# Nanobody mutations against a bacterial toxin

Target, a bacterial toxin or one domain of it: MRYQVSVQFEFDPGKSDSNKTKHGINFVEAQALWKSKHVLLGAKGALEKRYLIIGRIGGEYWSAIITYRGAAIRIISVRKSTAIEIEAYAKIAG

Starting nanobody and first reference, numbered sequentially: QVQLVESGGGLVQVGGSLRLSCVVSGSVSIYSAIGWYRQAPGKRREMVADIFADGRTDYAGSVKGRFTISRDNAKKTSYLQMNNVKPEDTGVYYCRLLDSGSYWGQGTQVTVSS

All structures and binding outcomes here are computer predictions, not measurements.

## Mutant 1

Binder I30, in CDR1, rests against target A93. Does changing I to W at position 30 improve predicted binding?

Prediction: No, it is roughly neutral, and the reference stays. W30 finds no lasting contact, and binder R96 leaves target Y68. A new backbone hydrogen bond between binder Y31 and target L40 may compensate.

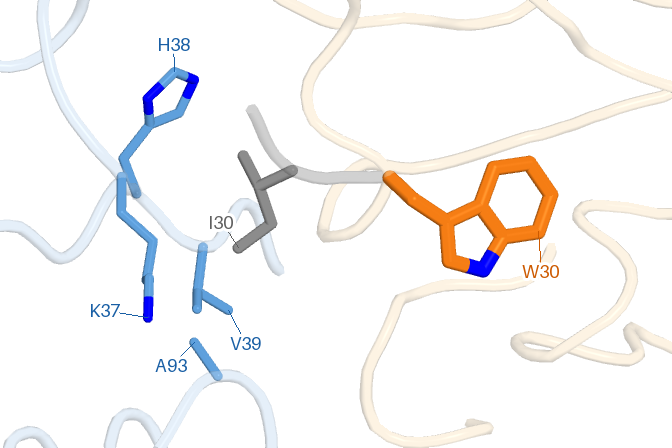
I to W at position 30 with target K37, H38, V39 and A93 (old side chain gray, new orange, target blue). Here and below, any dashes link polar atoms that lie close in one sampled model; the description keeps to bonds found in a majority of the models.

## Mutant 2

Binder G101, in CDR3, grazes target Y68, A71 and I73. With G to E at position 101, does modelled binding retain, exceed or fall short of the reference level?

Prediction: It falls short, with no reliable pose. A long, charged side chain probably fits poorly beside this largely hydrophobic patch.

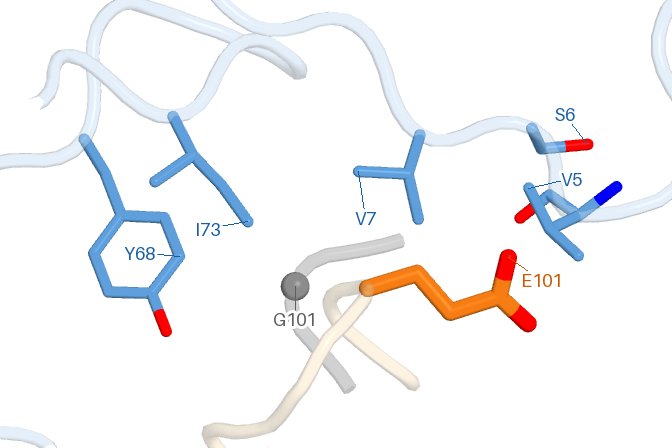
G to E at position 101 with target V5, S6, V7, Y68 and I73.

## Mutant 3

Binder S100, in CDR3, only brushes target W34 and I73. Suppose S becomes Y at position 100. Would that upgrade predicted binding?

Prediction: Yes, and this mutant becomes the reference. Y100 packs against target V5, V7 and H38, while binder I30 gains contact with target K37. The ring likely covers nonpolar surface that serine cannot reach.

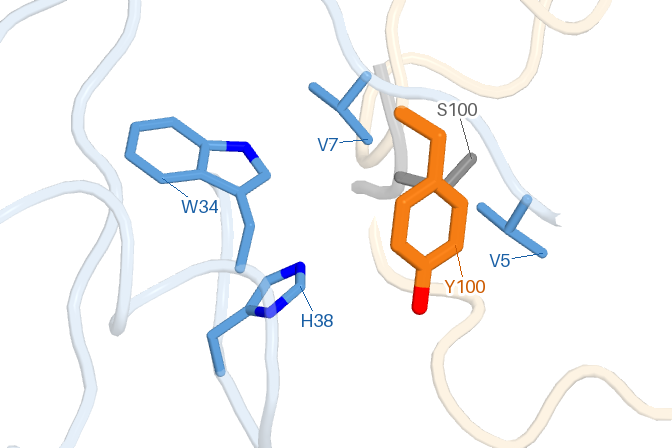
S to Y at position 100 with target V5, V7, W34 and H38.

## Mutant 4

Binder I30 now touches target S36, K37 and H38, while binder F52, in CDR2, lies against target L40, L41, G42 and Y51. Should I expect I to V at position 30 plus F to P at position 52 to boost binding?

Prediction: No, expect a decline. V30 holds no stable contact, and P52 keeps only L41 and G42. The pose shifts, bringing binder Y31 onto the target but costing contacts at binder S32, A33 and D58. Either smaller side chain could be responsible.

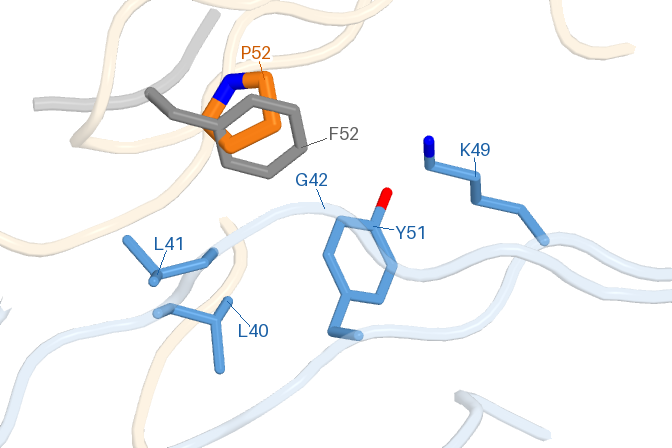
F to P at position 52 with target L40, L41, G42, K49 and Y51.

## Mutant 5

Binder D50, in CDR2, touches and hydrogen-bonds to target Y51; binder G101 still skims target Y68, A71 and I73. Does modelled binding go down after D to S at position 50 and G to D at position 101?

Prediction: Yes, sharply, and no dependable pose emerges. Serine may be too short to replace D50, and D101 may share the problem of glutamate there. Their effects cannot be separated.

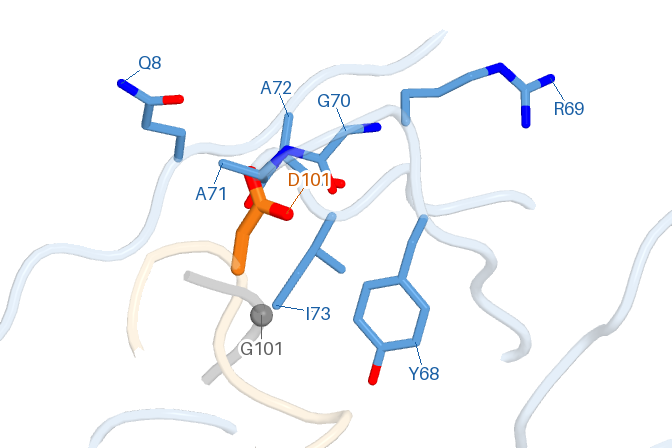
G to D at position 101, overlaid on the reference pose, with target Q8 and Y68 through I73.

## Mutant 6

Binder I30 lies along target S36, K37 and H38. Binder L98, in CDR3, packs against target Y51 and Y68, and its backbone hydrogen-bonds to Y68. Is predicted binding worse or better with I to E at position 30 and L to R at position 98?

Prediction: Much worse, with no trustworthy pose. Both mutations put charge where a hydrophobic side chain was packed, a plausible cost at either site.

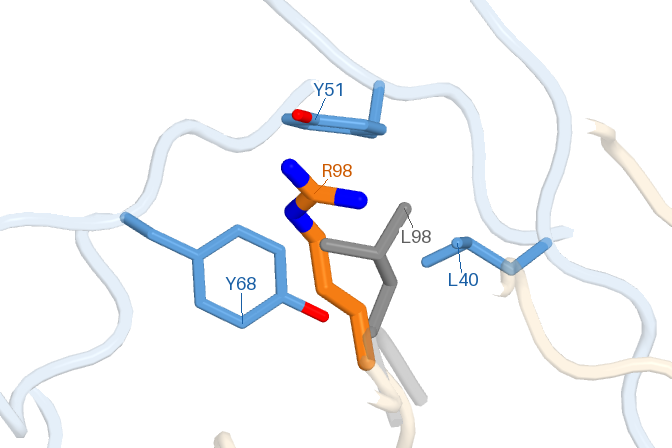
L to R at position 98 with target L40, Y51 and Y68.

## Mutant 7

In CDR3, binder S102 hydrogen-bonds to the backbone of target S6, and binder Y103 sits on target Y3 and V5. Do S to I at position 102 and Y to E at position 103 improve predicted binding?

Prediction: No, they make it far worse. I102 merely grazes target A71, and E103 target Y3, Q4 and S6. Nearby contacts rearrange, and binder R96 loses its hydrogen bond to target G70. Losing the hydroxyl at 102, the ring at 103, or both may explain the drop.

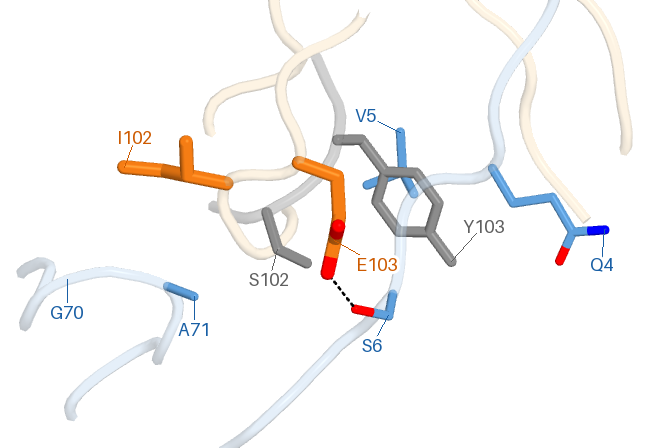
S to I at position 102 and Y to E at position 103, with the old binder overlaid on the new pose, beside target Q4, V5, S6, G70 and A71.

## Mutant 8

Binder D54, in CDR2, contacts target I92. Binder D99, in CDR3, touches and hydrogen-bonds to target H38, and its backbone bonds to target W34. Determine how D to I at position 54 plus D to K at position 99 compares with the reference in modelled binding.

Prediction: It falls far short, and the pose is uncertain. Lysine may be a poor partner for H38, though the loss of D54 could matter as much.

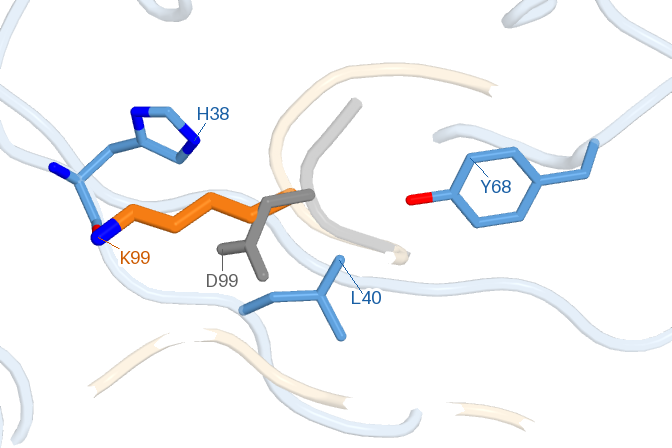
D to K at position 99 with target H38, L40 and Y68.

## Mutant 9

Binder S32, in CDR1, hydrogen-bonds to the backbone of target L40, and binder D99 engages target H38 and W34. Would swapping S to G at position 32 and D to Y at position 99 be an upgrade for predicted binding?

Prediction: Yes, giving a new reference with a shifted pose. G32 only skims L40. Y99 packs against H38 and hydrogen-bonds to its side chain and backbone, while its own backbone bonds to target Y68. Binder I30 leaves target K37 and H38, but binder Y31 settles onto target K37 and A93 and forms a backbone bond with L40. Glycine may permit this rearrangement while tyrosine anchors it, but neither mutation is tested alone.

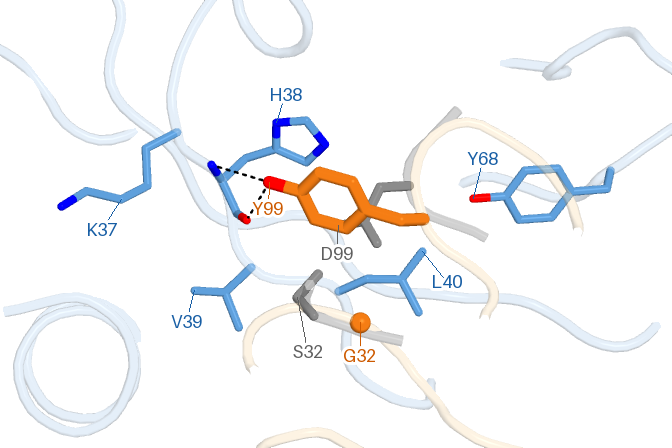
S to G at position 32 and D to Y at position 99 with target K37, H38, V39, L40 and Y68.

## Mutant 10

Binder F52 now covers target L41, G42 and Y51. Should I expect a binding boost from F to I at position 52?

Prediction: No, expect a steep decline. Like proline earlier, I52 reaches L41 and G42 but misses Y51. Hydrophobicity alone seems insufficient without the reach of the aromatic ring.

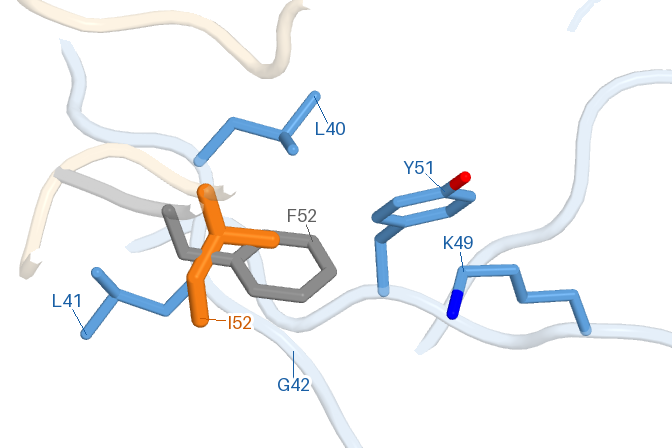
F to I at position 52 with target L40, L41, G42, K49 and Y51.

## Mutant 11

Binder Y99 grips target H38 and makes a backbone hydrogen bond to target Y68. After Y to G at position 99, does modelled binding go down?

Prediction: Yes, a long way. G99 keeps the bond to Y68 but loses every H38 contact. Binder Y100 gains packing on target W34, apparently too little to replace that anchor.

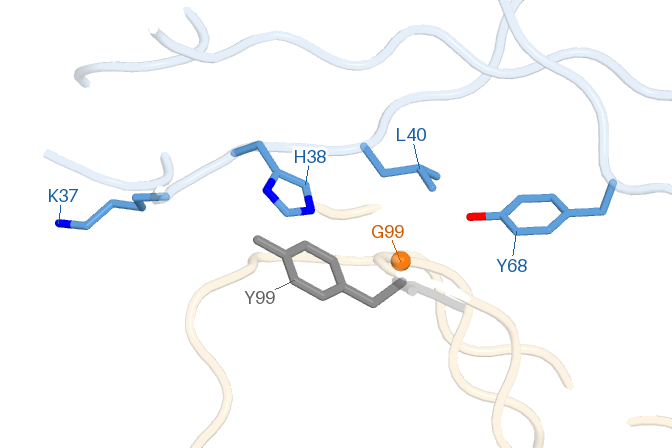
Y to G at position 99 with target K37, H38, L40 and Y68.

## Mutant 12

Binder D54 now leans on target L41. Is predicted binding worse or better with D to G at position 54?

Prediction: Much worse. G54 leaves L41 and hardly reaches target I92, although binder A53 gains a backbone bond with target L40. These contacts do not explain so large a drop; glycine may loosen the CDR2 turn.

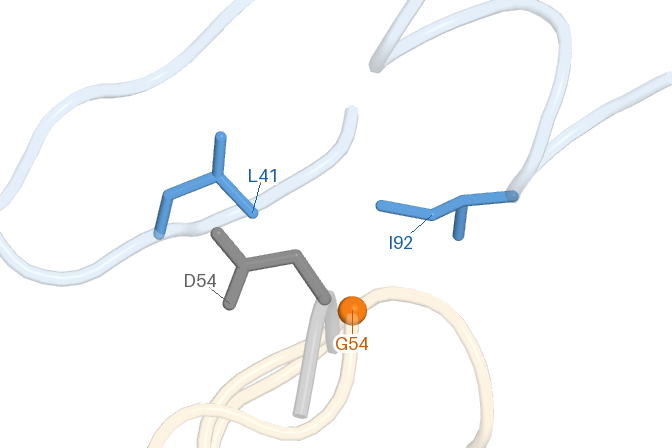
D to G at position 54 with target L41 and I92.

## Mutant 13

Binder S27, in CDR1, has no persistent target contact, while binder D58, in CDR2, forms a salt bridge with target K49. Do S to A at position 27 and D to Q at position 58 improve predicted binding?

Prediction: No, they are roughly neutral, so the reference stands. A27 stays out of contact, and Q58 hydrogen-bonds to K49. A neutral polar partner appears adequate here.

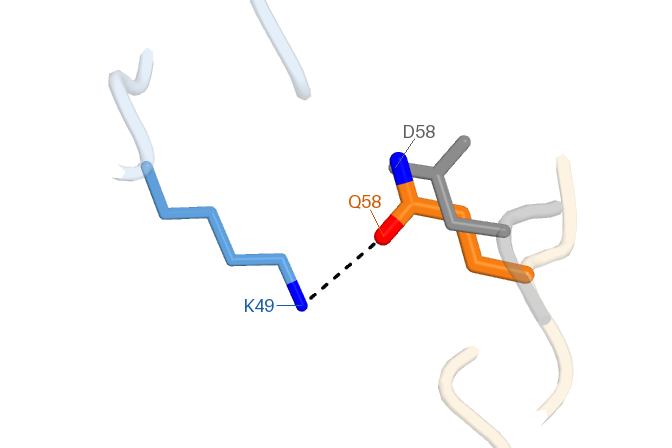
D to Q at position 58 with target K49.

## Mutant 14

Binder A33, in CDR1, makes only glancing contact with target L40. Does A to G at position 33 retain, exceed or fall short of the reference's modelled binding?

Prediction: It falls far short, without a reliable pose. So faint a contact hardly accounts for this. A second glycine beside binder G32 may leave the loop too flexible.

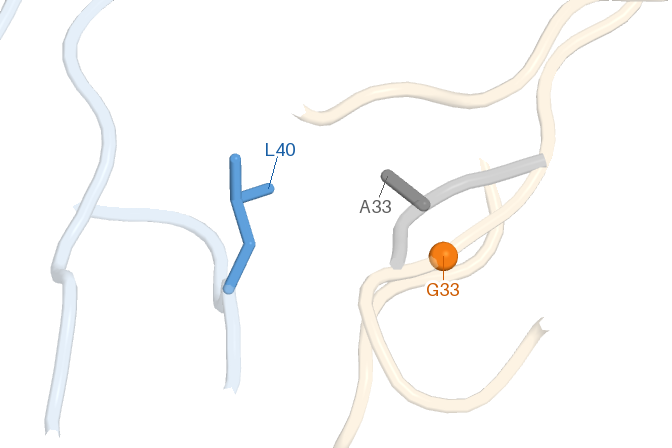
A to G at position 33, overlaid on the reference pose, with target L40.

## Mutant 15

Binder G101 brushes target Y68, and binder S102 no longer holds a stable contact. Suppose G becomes A at position 101 and S becomes A at position 102. Is that an upgrade for predicted binding?

Prediction: Yes, and this becomes the reference. Both alanines touch Y68 lightly, and binder A53 gains a backbone bond with target L40. That bond also appears in the much poorer mutant 12, so contacts explain little. One or both alanines may steady CDR3 without crowding the target.

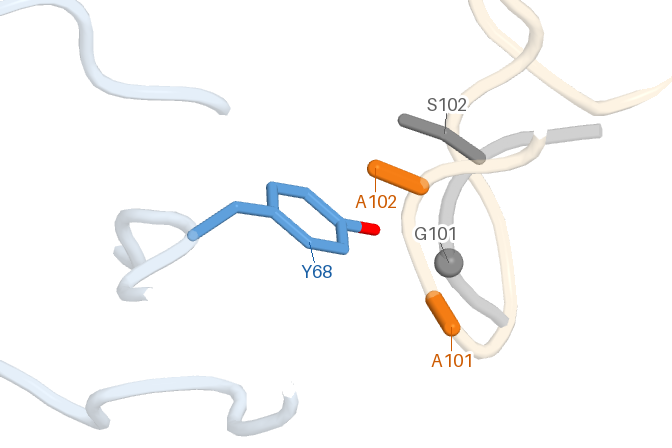
G to A at position 101 and S to A at position 102 with target Y68.

## Mutant 16

Binder Y99 retains its packing and hydrogen bonds with target H38 and its backbone bond to target Y68. Should I expect Y to F at position 99 to boost binding?

Prediction: No, expect a large decline and no well-defined pose. Only the hydroxyl is removed, suggesting that hydrogen bonding to H38 is central and a ring alone cannot substitute.

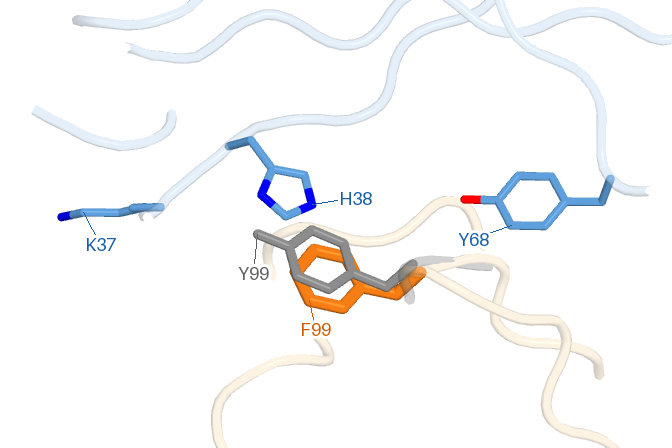
Y to F at position 99, overlaid on the reference pose, with target K37, H38 and Y68.

## Mutant 17

Binder D50 now forms a salt bridge with target K49. Does modelled binding go down after D to T at position 50?

Prediction: Yes, steeply, leaving no dependable pose. Threonine, like the serine in mutant 5, lacks the negative charge that probably holds K49.

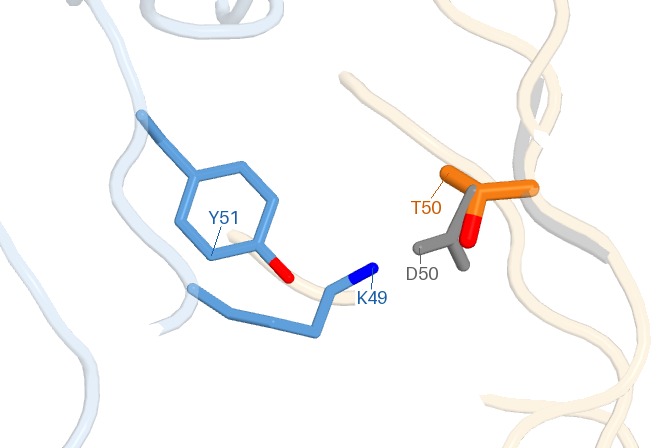
D to T at position 50, overlaid on the reference pose, with target K49 and Y51.

## What the predictions favor

Mutant 15 is the best overall, with a confidently modelled interface and far better predicted binding than the start. It carries G32, Y99, Y100, A101 and A102.

Final sequence: QVQLVESGGGLVQVGGSLRLSCVVSGSVSIYGAIGWYRQAPGKRREMVADIFADGRTDYAGSVKGRFTISRDNAKKTSYLQMNNVKPEDTGVYYCRLLYYAAYWGQGTQVTVSS

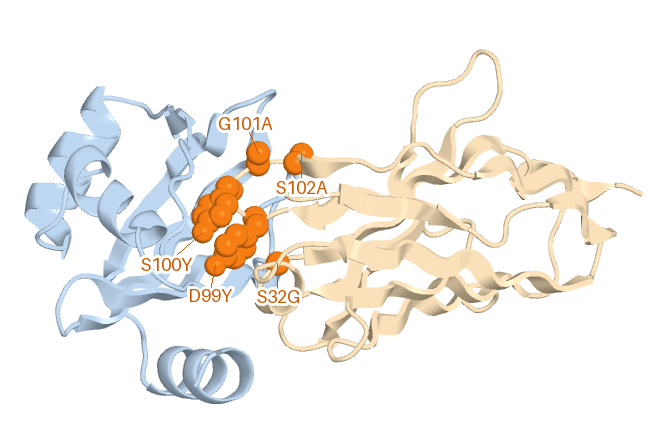
The final complex, with the target pale blue, the binder pale orange and the changed side chains as orange spheres.

In CDR3, the predictions favor tyrosine at 99 to hydrogen-bond with target H38, and tyrosine at 100 to cover target V5, V7 and H38. Binder L98 supplies hydrophobic packing on target L40, Y51 and Y68, and small alanines suit 101 and 102.

In CDR2, they favor an acid at 50 for target K49, an aromatic ring at 52 spanning target L41, G42 and Y51, and aspartate at 54. The backbones of binder Y31 and A53 bond to target L40, and Y31 also packs against target K37, V39, I92 and A93. Binder positions 27 and 58 appear more forgiving.

They disfavor glycine at binder positions 33, 54 and 99, an acid at 101, and removing the charge at 50, the ring at 52 or the hydroxyl at 99. Charges at 98 and 103 also look risky, though these are tested only alongside other mutations.